# An antibody Fv against the adapter protein ClpS

The target was ATP-dependent Clp protease adapter protein ClpS: MSESITTLPKKSRRLKEEEEQKTKRQPPYNVILLNDDDHTFEYVIFMLQKLFGHPPERGMQMAKEVHTTGRVIVMTTALELAELKRDQIHAFGPDPLIDRCKGSMSATIEPAPI

Starting Fv, with heavy (HC) and light (LC) chains each numbered sequentially: VH: QVQLQESGPGLVKPSETLSLTCTVSGFSVINDLVHWVRQAPGKGLEWLGVIAARGFTVYNTPFTSRLTISVDTSKNQFSLKLSSVTAADTAVYYCARLPVRGPGHWGQGTLVTVSS VL: EIVLTQSPDFQSVTPKEKVTITCRASQSVYDDLHWYQQKPDQSPKLLIKHASELASGIPSRFSGSGSGTDFTLTINSLEAEDAATYYCQQSSSSLRTFGQGTKLEIK

Backbone model:
Amino acid sequence: MSESITTLPKKSRRLKEEEEQKTKRQPPYNVILLNDDDHTFEYVIFMLQKLFGHPPERGMQMAKEVHTTGRVIVMTTALELAELKRDQIHAFGPDPLIDRCKGSMSATIEPAPI
Amino acid sequence: QVQLQESGPGLVKPSETLSLTCTVSGFSVINDLVHWVRQAPGKGLEWLGVIAARGFTVYNTPFTSRLTISVDTSKNQFSLKLSSVTAADTAVYYCARLPVRGPGHWGQGTLVTVSS
Amino acid sequence: EIVLTQSPDFQSVTPKEKVTITCRASQSVYDDLHWYQQKPDQSPKLLIKHASELASGIPSRFSGSGSGTDFTLTINSLEAEDAATYYCQQSSSSLRTFGQGTKLEIK
Repeated sequence: MSESITTLPKKSRRLKEEEEQKTKRQPPYNVILLNDDDHTFEYVIFMLQKLFGHPPERGMQMAKEVHTTGRVIVMTTALELAELKRDQIHAFGPDPLIDRCKGSMSATIEPAPI
Repeated sequence: QVQLQESGPGLVKPSETLSLTCTVSGFSVINDLVHWVRQAPGKGLEWLGVIAARGFTVYNTPFTSRLTISVDTSKNQFSLKLSSVTAADTAVYYCARLPVRGPGHWGQGTLVTVSS
Repeated sequence: EIVLTQSPDFQSVTPKEKVTITCRASQSVYDDLHWYQQKPDQSPKLLIKHASELASGIPSRFSGSGSGTDFTLTINSLEAEDAATYYCQQSSSSLRTFGQGTKLEIK
């Protein structure tokens, strides 16, 4: 970041340690599961248990929400872990119960409001 | 050559647990599903449940409180336990590969009689 | 639960004639509908998978058709060995279901 002490040490006191503050000030991120019609509720519940530790009853609630609204927040966490979890959803694989299912469900991440 | 073979006791007393094993060969359980199906004497086929190797299971609704299906991938072996049995649970029990995956191989079936 | 209803429950048919058996699903199962043959004291045998795909080793006199909710198993020119009970089964839902069966006799 800028080295220059342009005018105000008080303003610049915390803007200039930007790399440490950038890491400390990143907002939490929502991991969002997106609906598709090629995955069963049982697949969703199992995946959420394996990847996020959600108990089956909570996984069912989330599966119903994604089915009815098109999306559900499955986790809110730091950016790096949110990216890992999104990638784990994308790598989880097809629903073995459904022949027409070709691959994983889709997920996105977005900043969460505090 | 794909084979599935059911084994277990042919007679089980009422209120006890029916326990069966399905030993499979000729395919890897890691990439496939094993189903359990039963048929009461003179009746049609009744689907009980399915297991994928990662422990992902689905049970038919009437059996969710009494049925447990499990897998030991190191032994290529599947197990079925049905608790609190009655005479209505007397049937031939099959383990099978069904569509979606696999070309539809069935075990020979094993008769389990529930009687005092 | 997807209910599969077969028709007829029972049919007595003359050899060399055409036989049709129907299966109706309570909701769409797409083409995830399969047909089995079971002879007395034997395990079921897959005849048709995915509505119309003939299973390996099954004679060409067997065929299947349909999609969605209405499906048909056809046996062209019935043979004596075709006397059996026939079941449809769906795999569109995680909960698999079978039809109640159709018993076919030759006479």

However plausible, the structures and binding effects described here were predicted, not measured.

## The HC CDR2 loop and the light-chain contacts

In round 1, introducing HC Gly55→Glu + LC Asp32→Glu improved predicted binding, and the variant became the incumbent, the best design so far. LC Glu32 kept the salt bridge to ClpS Arg100, and now also packed against that residue and hydrogen-bonded to its backbone. Its longer reach may have outweighed the cost of approaching the like-charged ClpS Asp99. HC position 55 only grazed ClpS Phe46 before and after, although the two mutations were not tested separately.

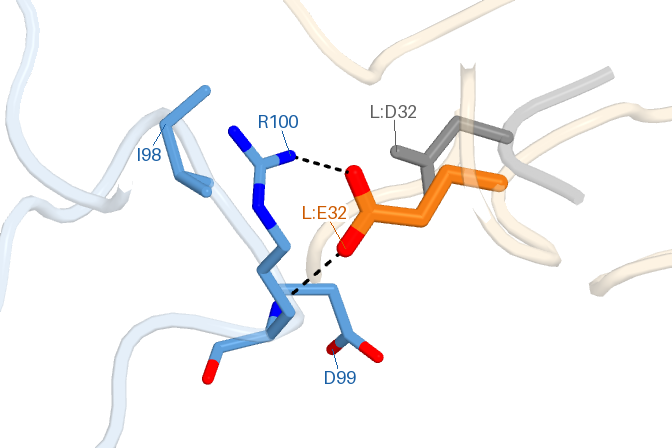
LC Asp32→Glu beside ClpS Ile98, Asp99 and Arg100, with the old side chain gray, the new one orange and target residues blue. These views use one predicted model apiece and draw its polar contacts as dashes; the text goes by what most predictions agree on, which may be fewer bonds.

Round 2, LC Tyr30→Thr + LC Glu32→Asn + LC Ser94→Asp, amounted to a large loss for predicted binding. In the incumbent, LC Tyr30 and Glu32 held ClpS Arg100, while LC Ser94 rested on ClpS Thr40 and hydrogen-bonded to ClpS Glu42. The variant could not be placed reliably, so its contacts were unknown. Removing the salt bridge and putting an acid beside a target glutamate were both plausible liabilities.

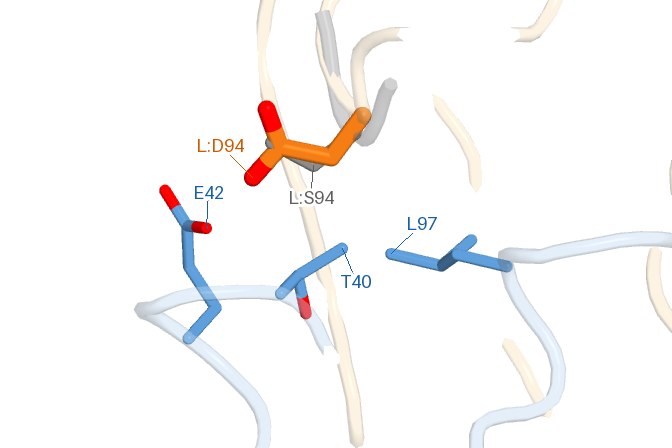
LC Ser94→Asp with ClpS Thr40, Glu42 and Leu97.

Modelled with the target in round 3, the HC Ala52→Asp + HC Ala53→Arg variant appeared a stronger binder and was carried forward. Neither alanine had touched ClpS consistently, nor did HC Arg53, and HC Asp52 merely brushed ClpS Pro96. Nearby, however, HC Arg54 settled against ClpS Phe46, and HC Val58 against ClpS Leu97. Meanwhile ClpS Arg100 lost its packing with LC Tyr30 and its backbone bond with LC Glu32, and LC His50 lost a hydrogen bond to ClpS Asp99. The benefit may have been indirect, through a shift in how the HC loop sat.

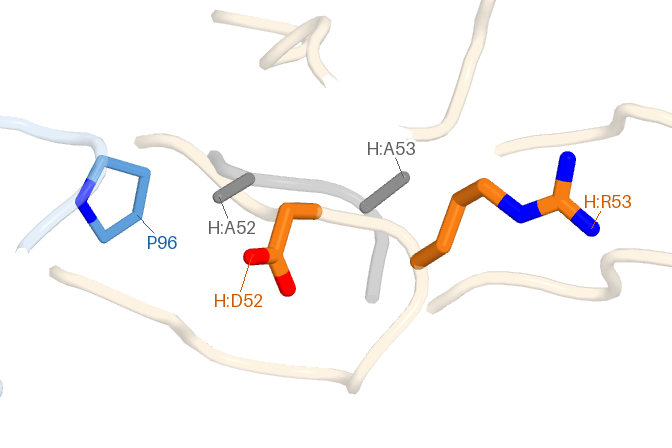
HC Ala52→Asp + HC Ala53→Arg with ClpS Pro96.

Once LC Tyr30→Gln + LC Ser94→Lys were present, in round 4, the computed hold on the target loosened greatly. LC position 30 gave up only a marginal contact with ClpS Arg100. LC Lys94 packed against ClpS Thr40 and Glu42, replacing the serine's hydrogen bond with a salt bridge to that glutamate. These contacts did not explain the loss, though confining a long, charged side chain can cost more than an ion pair repays.

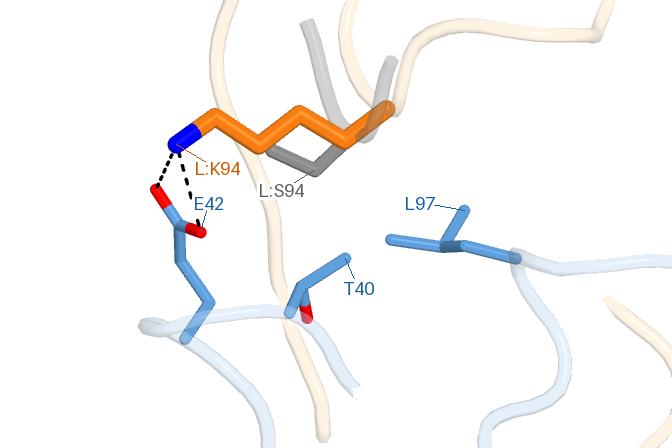
LC Ser94→Lys with ClpS Thr40, Glu42 and Leu97.

Making HC Glu55→Asp + LC Arg96→Trp in round 5 sent predicted binding down. The shorter HC Asp55 still skimmed ClpS Phe46 but no longer reached ClpS Lys50. LC Trp96 preserved the arginine's hydrogen bond to the backbone of ClpS Leu97, but both this position and HC Leu33 stopped packing against that leucine. Poorer enclosure of ClpS Leu97 may have outweighed the contacts that LC Tyr30 and Glu32 gained around ClpS Asp99 and Arg100.

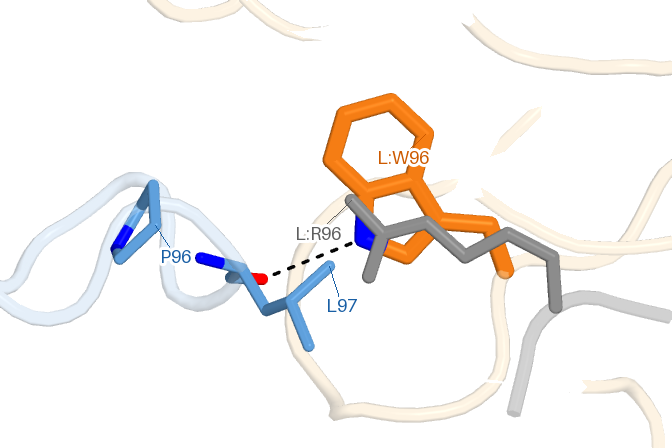
LC Arg96→Trp with ClpS Pro96 and Leu97.

With HC Arg54→Met + LC Ser92→Met, in round 6, predicted affinity fell sharply. HC Arg54 had lain against ClpS Phe46, and LC Ser92 had lightly touched ClpS Ile98. No dependable binding mode emerged for the variant. Methionine cannot reproduce the attraction between a guanidinium group and an aromatic ring, but added bulk at LC position 92 could also have been responsible.

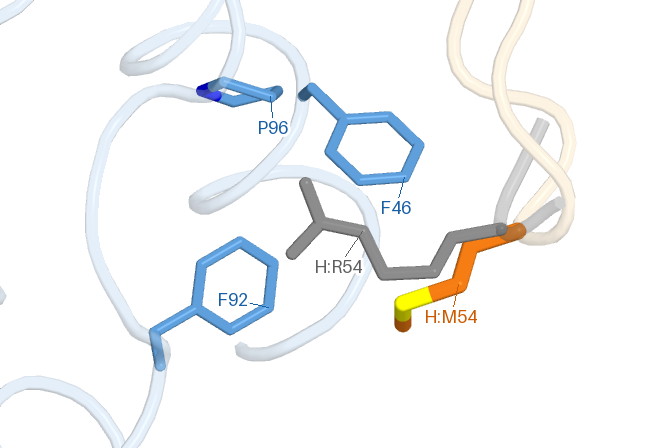
HC Arg54→Met, overlaid on the incumbent's pose, with ClpS Phe46, Phe92 and Pro96.

## Around ClpS Pro96 to Cys101

When introduced in round 7, LC Ser93→Gly improved predicted binding and joined the incumbent. The serine had made no lasting contact, whereas the glycine came just within reach of ClpS Thr40, Leu97 and Ile98. ClpS Leu97 also gained packing from HC Val100 while losing it from HC Val58. Glycine lacks a side chain and allows unusual backbone angles, which probably let the LC loop approach more closely.

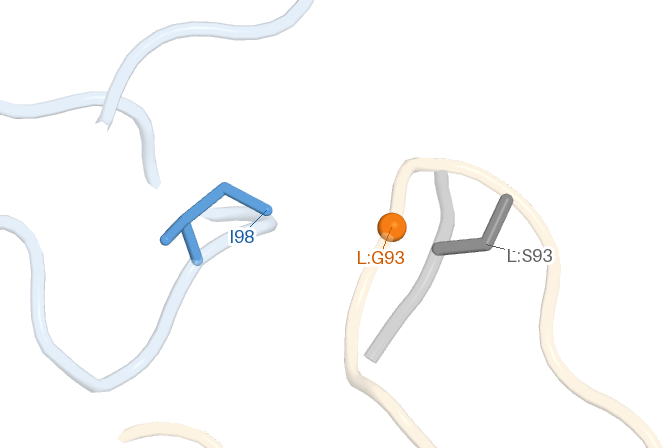
LC Ser93→Gly with ClpS Ile98.

In round 8, HC Phe56→Val + LC Glu32→Leu + LC Arg96→His came out as a severe loss for predicted binding. HC Phe56 had nestled among ClpS Glu42, Tyr43, Phe46, Pro96 and Leu97, spanning a helix and a loop, and LC Arg96 had held ClpS Leu97. LC Glu32 by then offered only a like charge near ClpS Asp99. The variant's pose was too uncertain to interpret, but the missing ring and arginine seemed the likeliest causes.

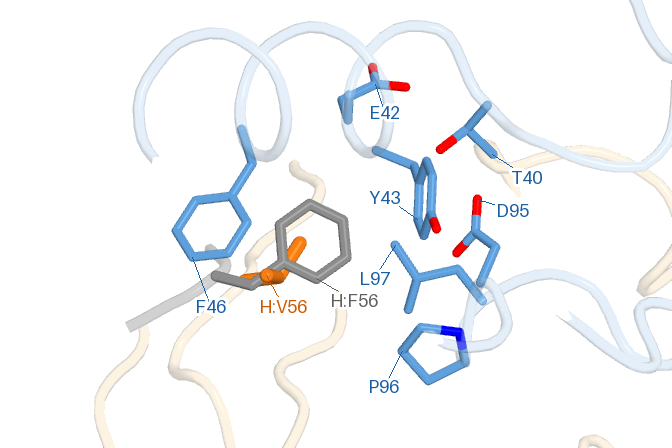
HC Phe56→Val with ClpS residues including Glu42, Tyr43, Phe46, Pro96 and Leu97.

The round 9 variant, HC Thr57→Ile + HC Val100→Gly + LC Glu32→Asn, seemed a stronger binder in the modelled complex and became the incumbent. HC position 57 had no stable target contact in either form. HC Gly100 surrendered the valine's packing on ClpS Leu97, Ile98 and Asp99, only grazing the last, but HC Arg101 now packed against that aspartate. LC Asn32 touched it lightly, without the glutamate's negative charge. Room for the arginine and relief of repulsion may both have helped. LC Glu32→Asn had also featured in round 2, so that loss presumably reflected its companions or the earlier setting.

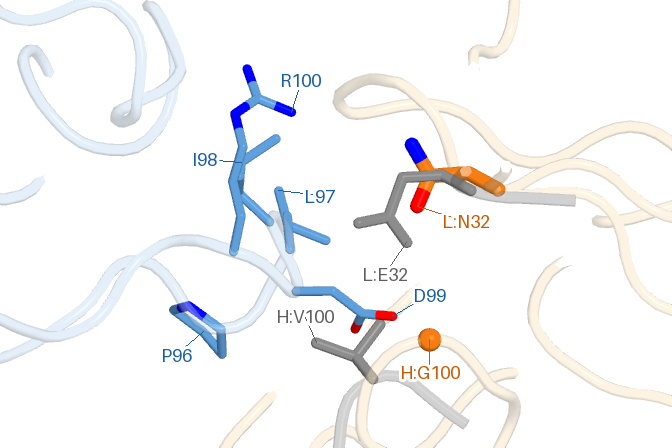
HC Val100→Gly + LC Glu32→Asn with ClpS Pro96 through Arg100.

When HC Glu55→Leu + HC Arg101→Tyr were present, in round 10, the predicted hold loosened. HC position 55 kept its faint contact with ClpS Phe46. HC Arg101 had hydrogen-bonded to the backbone of ClpS Asp95, Ile98 and Cys101, packed against ClpS Pro96 and Asp99, and made a main-chain hydrogen bond with the latter. Tyrosine retained only the bond to ClpS Cys101. Its hydroxyl was probably a poor substitute for a guanidinium group, which can donate to several carbonyls at once.

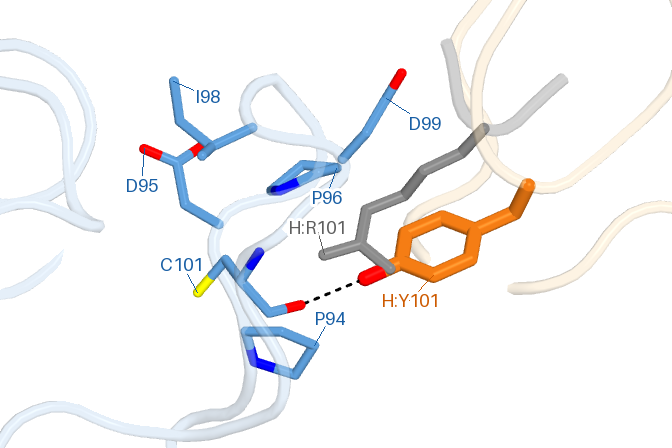
HC Arg101→Tyr with ClpS residues including Asp95, Ile98, Asp99 and Cys101.

## The CDR3 loops

Making LC Ser94→His in round 11 lowered computed binding. Like serine, histidine packed against ClpS Thr40 and Glu42 and hydrogen-bonded to the glutamate, and HC Val58 even regained ClpS Leu97. The contacts thus left the decline unexplained, but this isolated mutation suggested that the site preferred a small side chain.

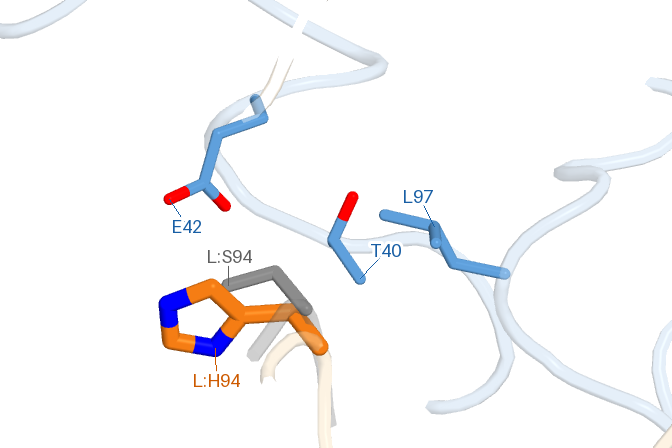
LC Ser94→His with ClpS Thr40, Glu42 and Leu97.

With LC Gly93→His, in round 12, modelled affinity dropped steeply. The glycine's light contacts with ClpS Thr40, Leu97 and Ile98 disappeared, and histidine established nothing in their place. Together with round 7, this suggested that a side chain here hindered the loop's close approach.

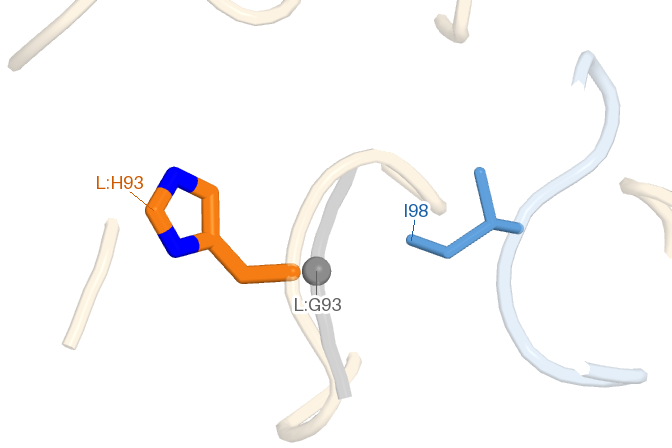
LC Gly93→His with ClpS Ile98.

Introduced together in round 13, HC Arg101→Leu + LC Asn32→Ile + LC Gly93→Ala greatly impaired predicted binding. HC Leu101, whose side chain cannot donate hydrogen bonds, lost the arginine's network and merely brushed ClpS Asp99, as LC position 32 did before and after. LC Ala93 lost the glycine's contacts, and LC Ser94 slipped off ClpS Thr40. A new salt bridge between LC Asp31 and ClpS Arg100 evidently did not compensate.

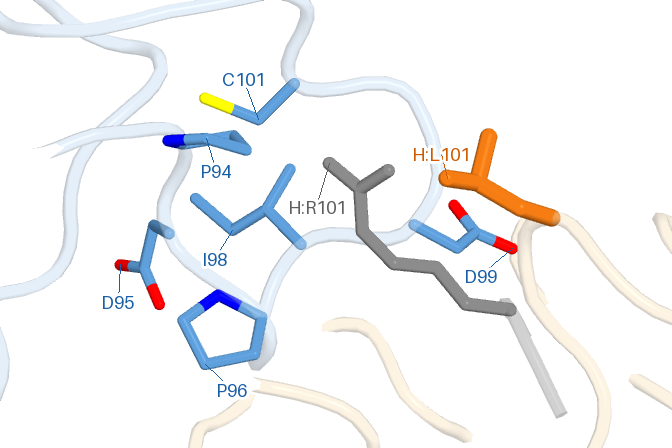
HC Arg101→Leu with ClpS residues including Asp95, Ile98, Asp99 and Cys101.

Round 14, HC Asp52→Thr + HC Gly100→Glu + LC Ser94→Lys, represented a heavy loss for computed binding. HC Thr52 lost the slight touch on ClpS Pro96. HC Glu100 pressed against ClpS Asp99, while HC Arg101 ceased packing on ClpS Pro96 and Asp99, and HC Leu33 left ClpS Leu97. The new acid may have both repelled the aspartate and displaced the arginine. LC Lys94 again formed a salt bridge with ClpS Glu42 and, like HC Val58, reached ClpS Leu97, but neither these contacts nor added packing by LC Tyr30 and Asn32 rescued the variant.

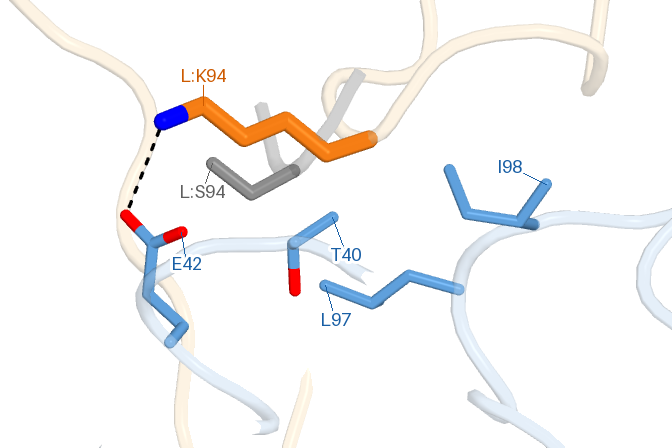
LC Ser94→Lys with ClpS Thr40, Glu42, Leu97 and Ile98.

Modelled in round 15, the HC Arg101→Lys + LC Gly93→Ser + LC Ser94→Val variant appeared a much weaker binder. HC Lys101 still bonded to the backbone of ClpS Asp95 and Cys101 and packed against ClpS Asp99, but lost the arginine's other contacts, hinting that charge alone was insufficient. LC Ser93 fell out of contact. LC Val94 added packing on ClpS Leu97 but forfeited the hydrogen bond to ClpS Glu42. Any of the three could have contributed.

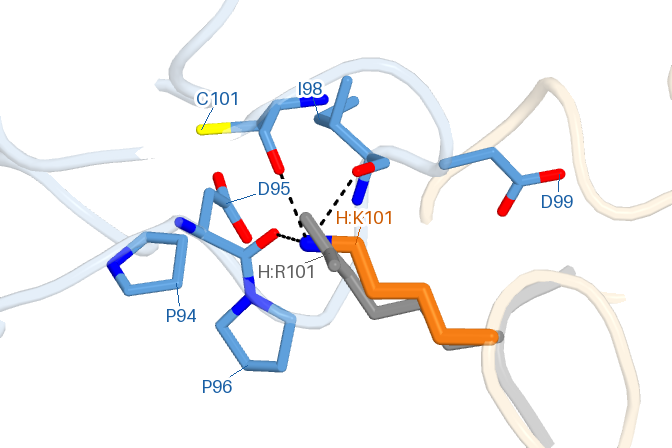
HC Arg101→Lys with ClpS residues including Asp95, Ile98, Asp99 and Cys101.

## The hydrophobic centre

With HC Leu33→Ala + HC Phe56→Leu + LC Arg96→Lys in place, in round 16, the predicted hold slackened greatly. HC Ala33 kept ClpS Pro96 but lost ClpS Leu97. HC Leu56 retained ClpS Tyr43, Phe46 and Leu97 but missed ClpS Glu42 and Pro96, while LC Lys96 preserved the bond to the ClpS Leu97 backbone. HC Asp52 and Arg54 gained contacts along ClpS Phe92, Pro94 and Pro96, yet HC Arg101 let go of ClpS Asp95, Pro96 and Ile98. The smaller hydrophobic side chains probably supported the target loop less well.

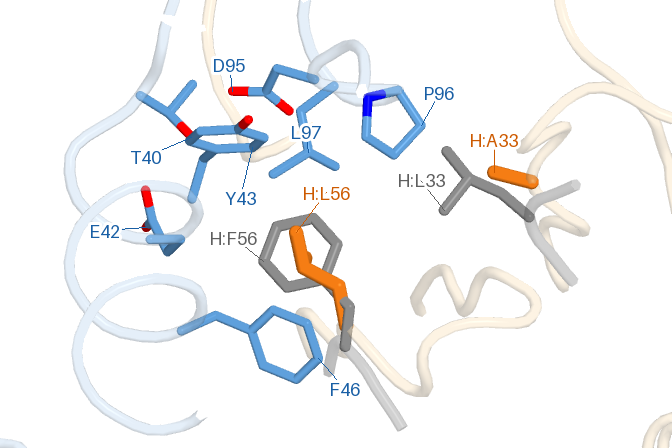
HC Phe56→Leu + HC Leu33→Ala with ClpS residues including Glu42, Tyr43, Phe46, Pro96 and Leu97.

## The interface as a whole

The best design was the incumbent from round 9, predicted to bind far better than the starting Fv and modelled with a confident interface. It carried HC Ala52→Asp + Ala53→Arg + Gly55→Glu + Thr57→Ile + Val100→Gly, and LC Asp32→Asn (by way of Glu) + Ser93→Gly.

Its sequence was: VH: QVQLQESGPGLVKPSETLSLTCTVSGFSVINDLVHWVRQAPGKGLEWLGVIDRREFIVYNTPFTSRLTISVDTSKNQFSLKLSSVTAADTAVYYCARLPGRGPGHWGQGTLVTVSS VL: EIVLTQSPDFQSVTPKEKVTITCRASQSVYDNLHWYQQKPDQSPKLLIKHASELASGIPSRFSGSGSGTDFTLTINSLEAEDAATYYCQQSSGSLRTFGQGTKLEIK

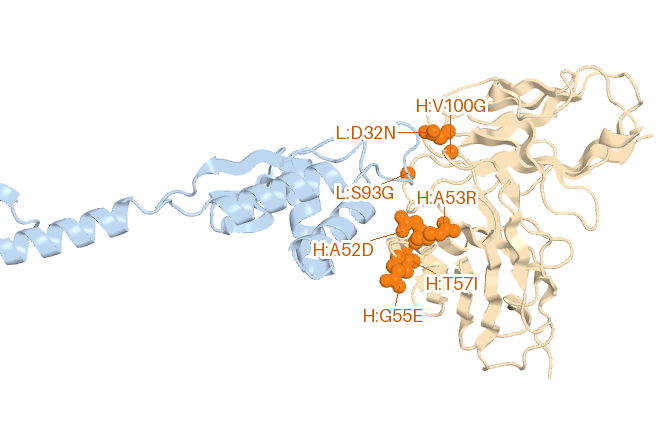
The final complex, with ClpS pale blue, the Fv pale orange and side chains that differ from the start as orange spheres.

The predictions favored a binder that gripped the ClpS loop from Asp95 to Cys101 together with the adjacent helix. The hydrophobic part of that grip came from an aromatic ring at HC position 56, spanning both, and a leucine at HC position 33 against ClpS Pro96 and Leu97, flanked by HC Asn31 and Val58. Arginines suited the target's exposed backbone: HC Arg101 along the loop, LC Arg96 at ClpS Leu97, and HC Arg54 at ClpS Phe92 while lying against ClpS Phe46. LC His50 hydrogen-bonded to ClpS Asp99.

Around these anchors, the predictions favored small residues: glycine at LC position 93, serine at LC position 94 facing ClpS Glu42 and, less certainly, glycine at HC position 100 with a neutral asparagine at LC position 32. They argued against enlarging LC positions 93 and 94 and, on the evidence of combined mutations, against shrinking the hydrophobic anchors, replacing the arginines or placing an acid at HC position 100. A new salt bridge was not in itself a sign of better predicted binding.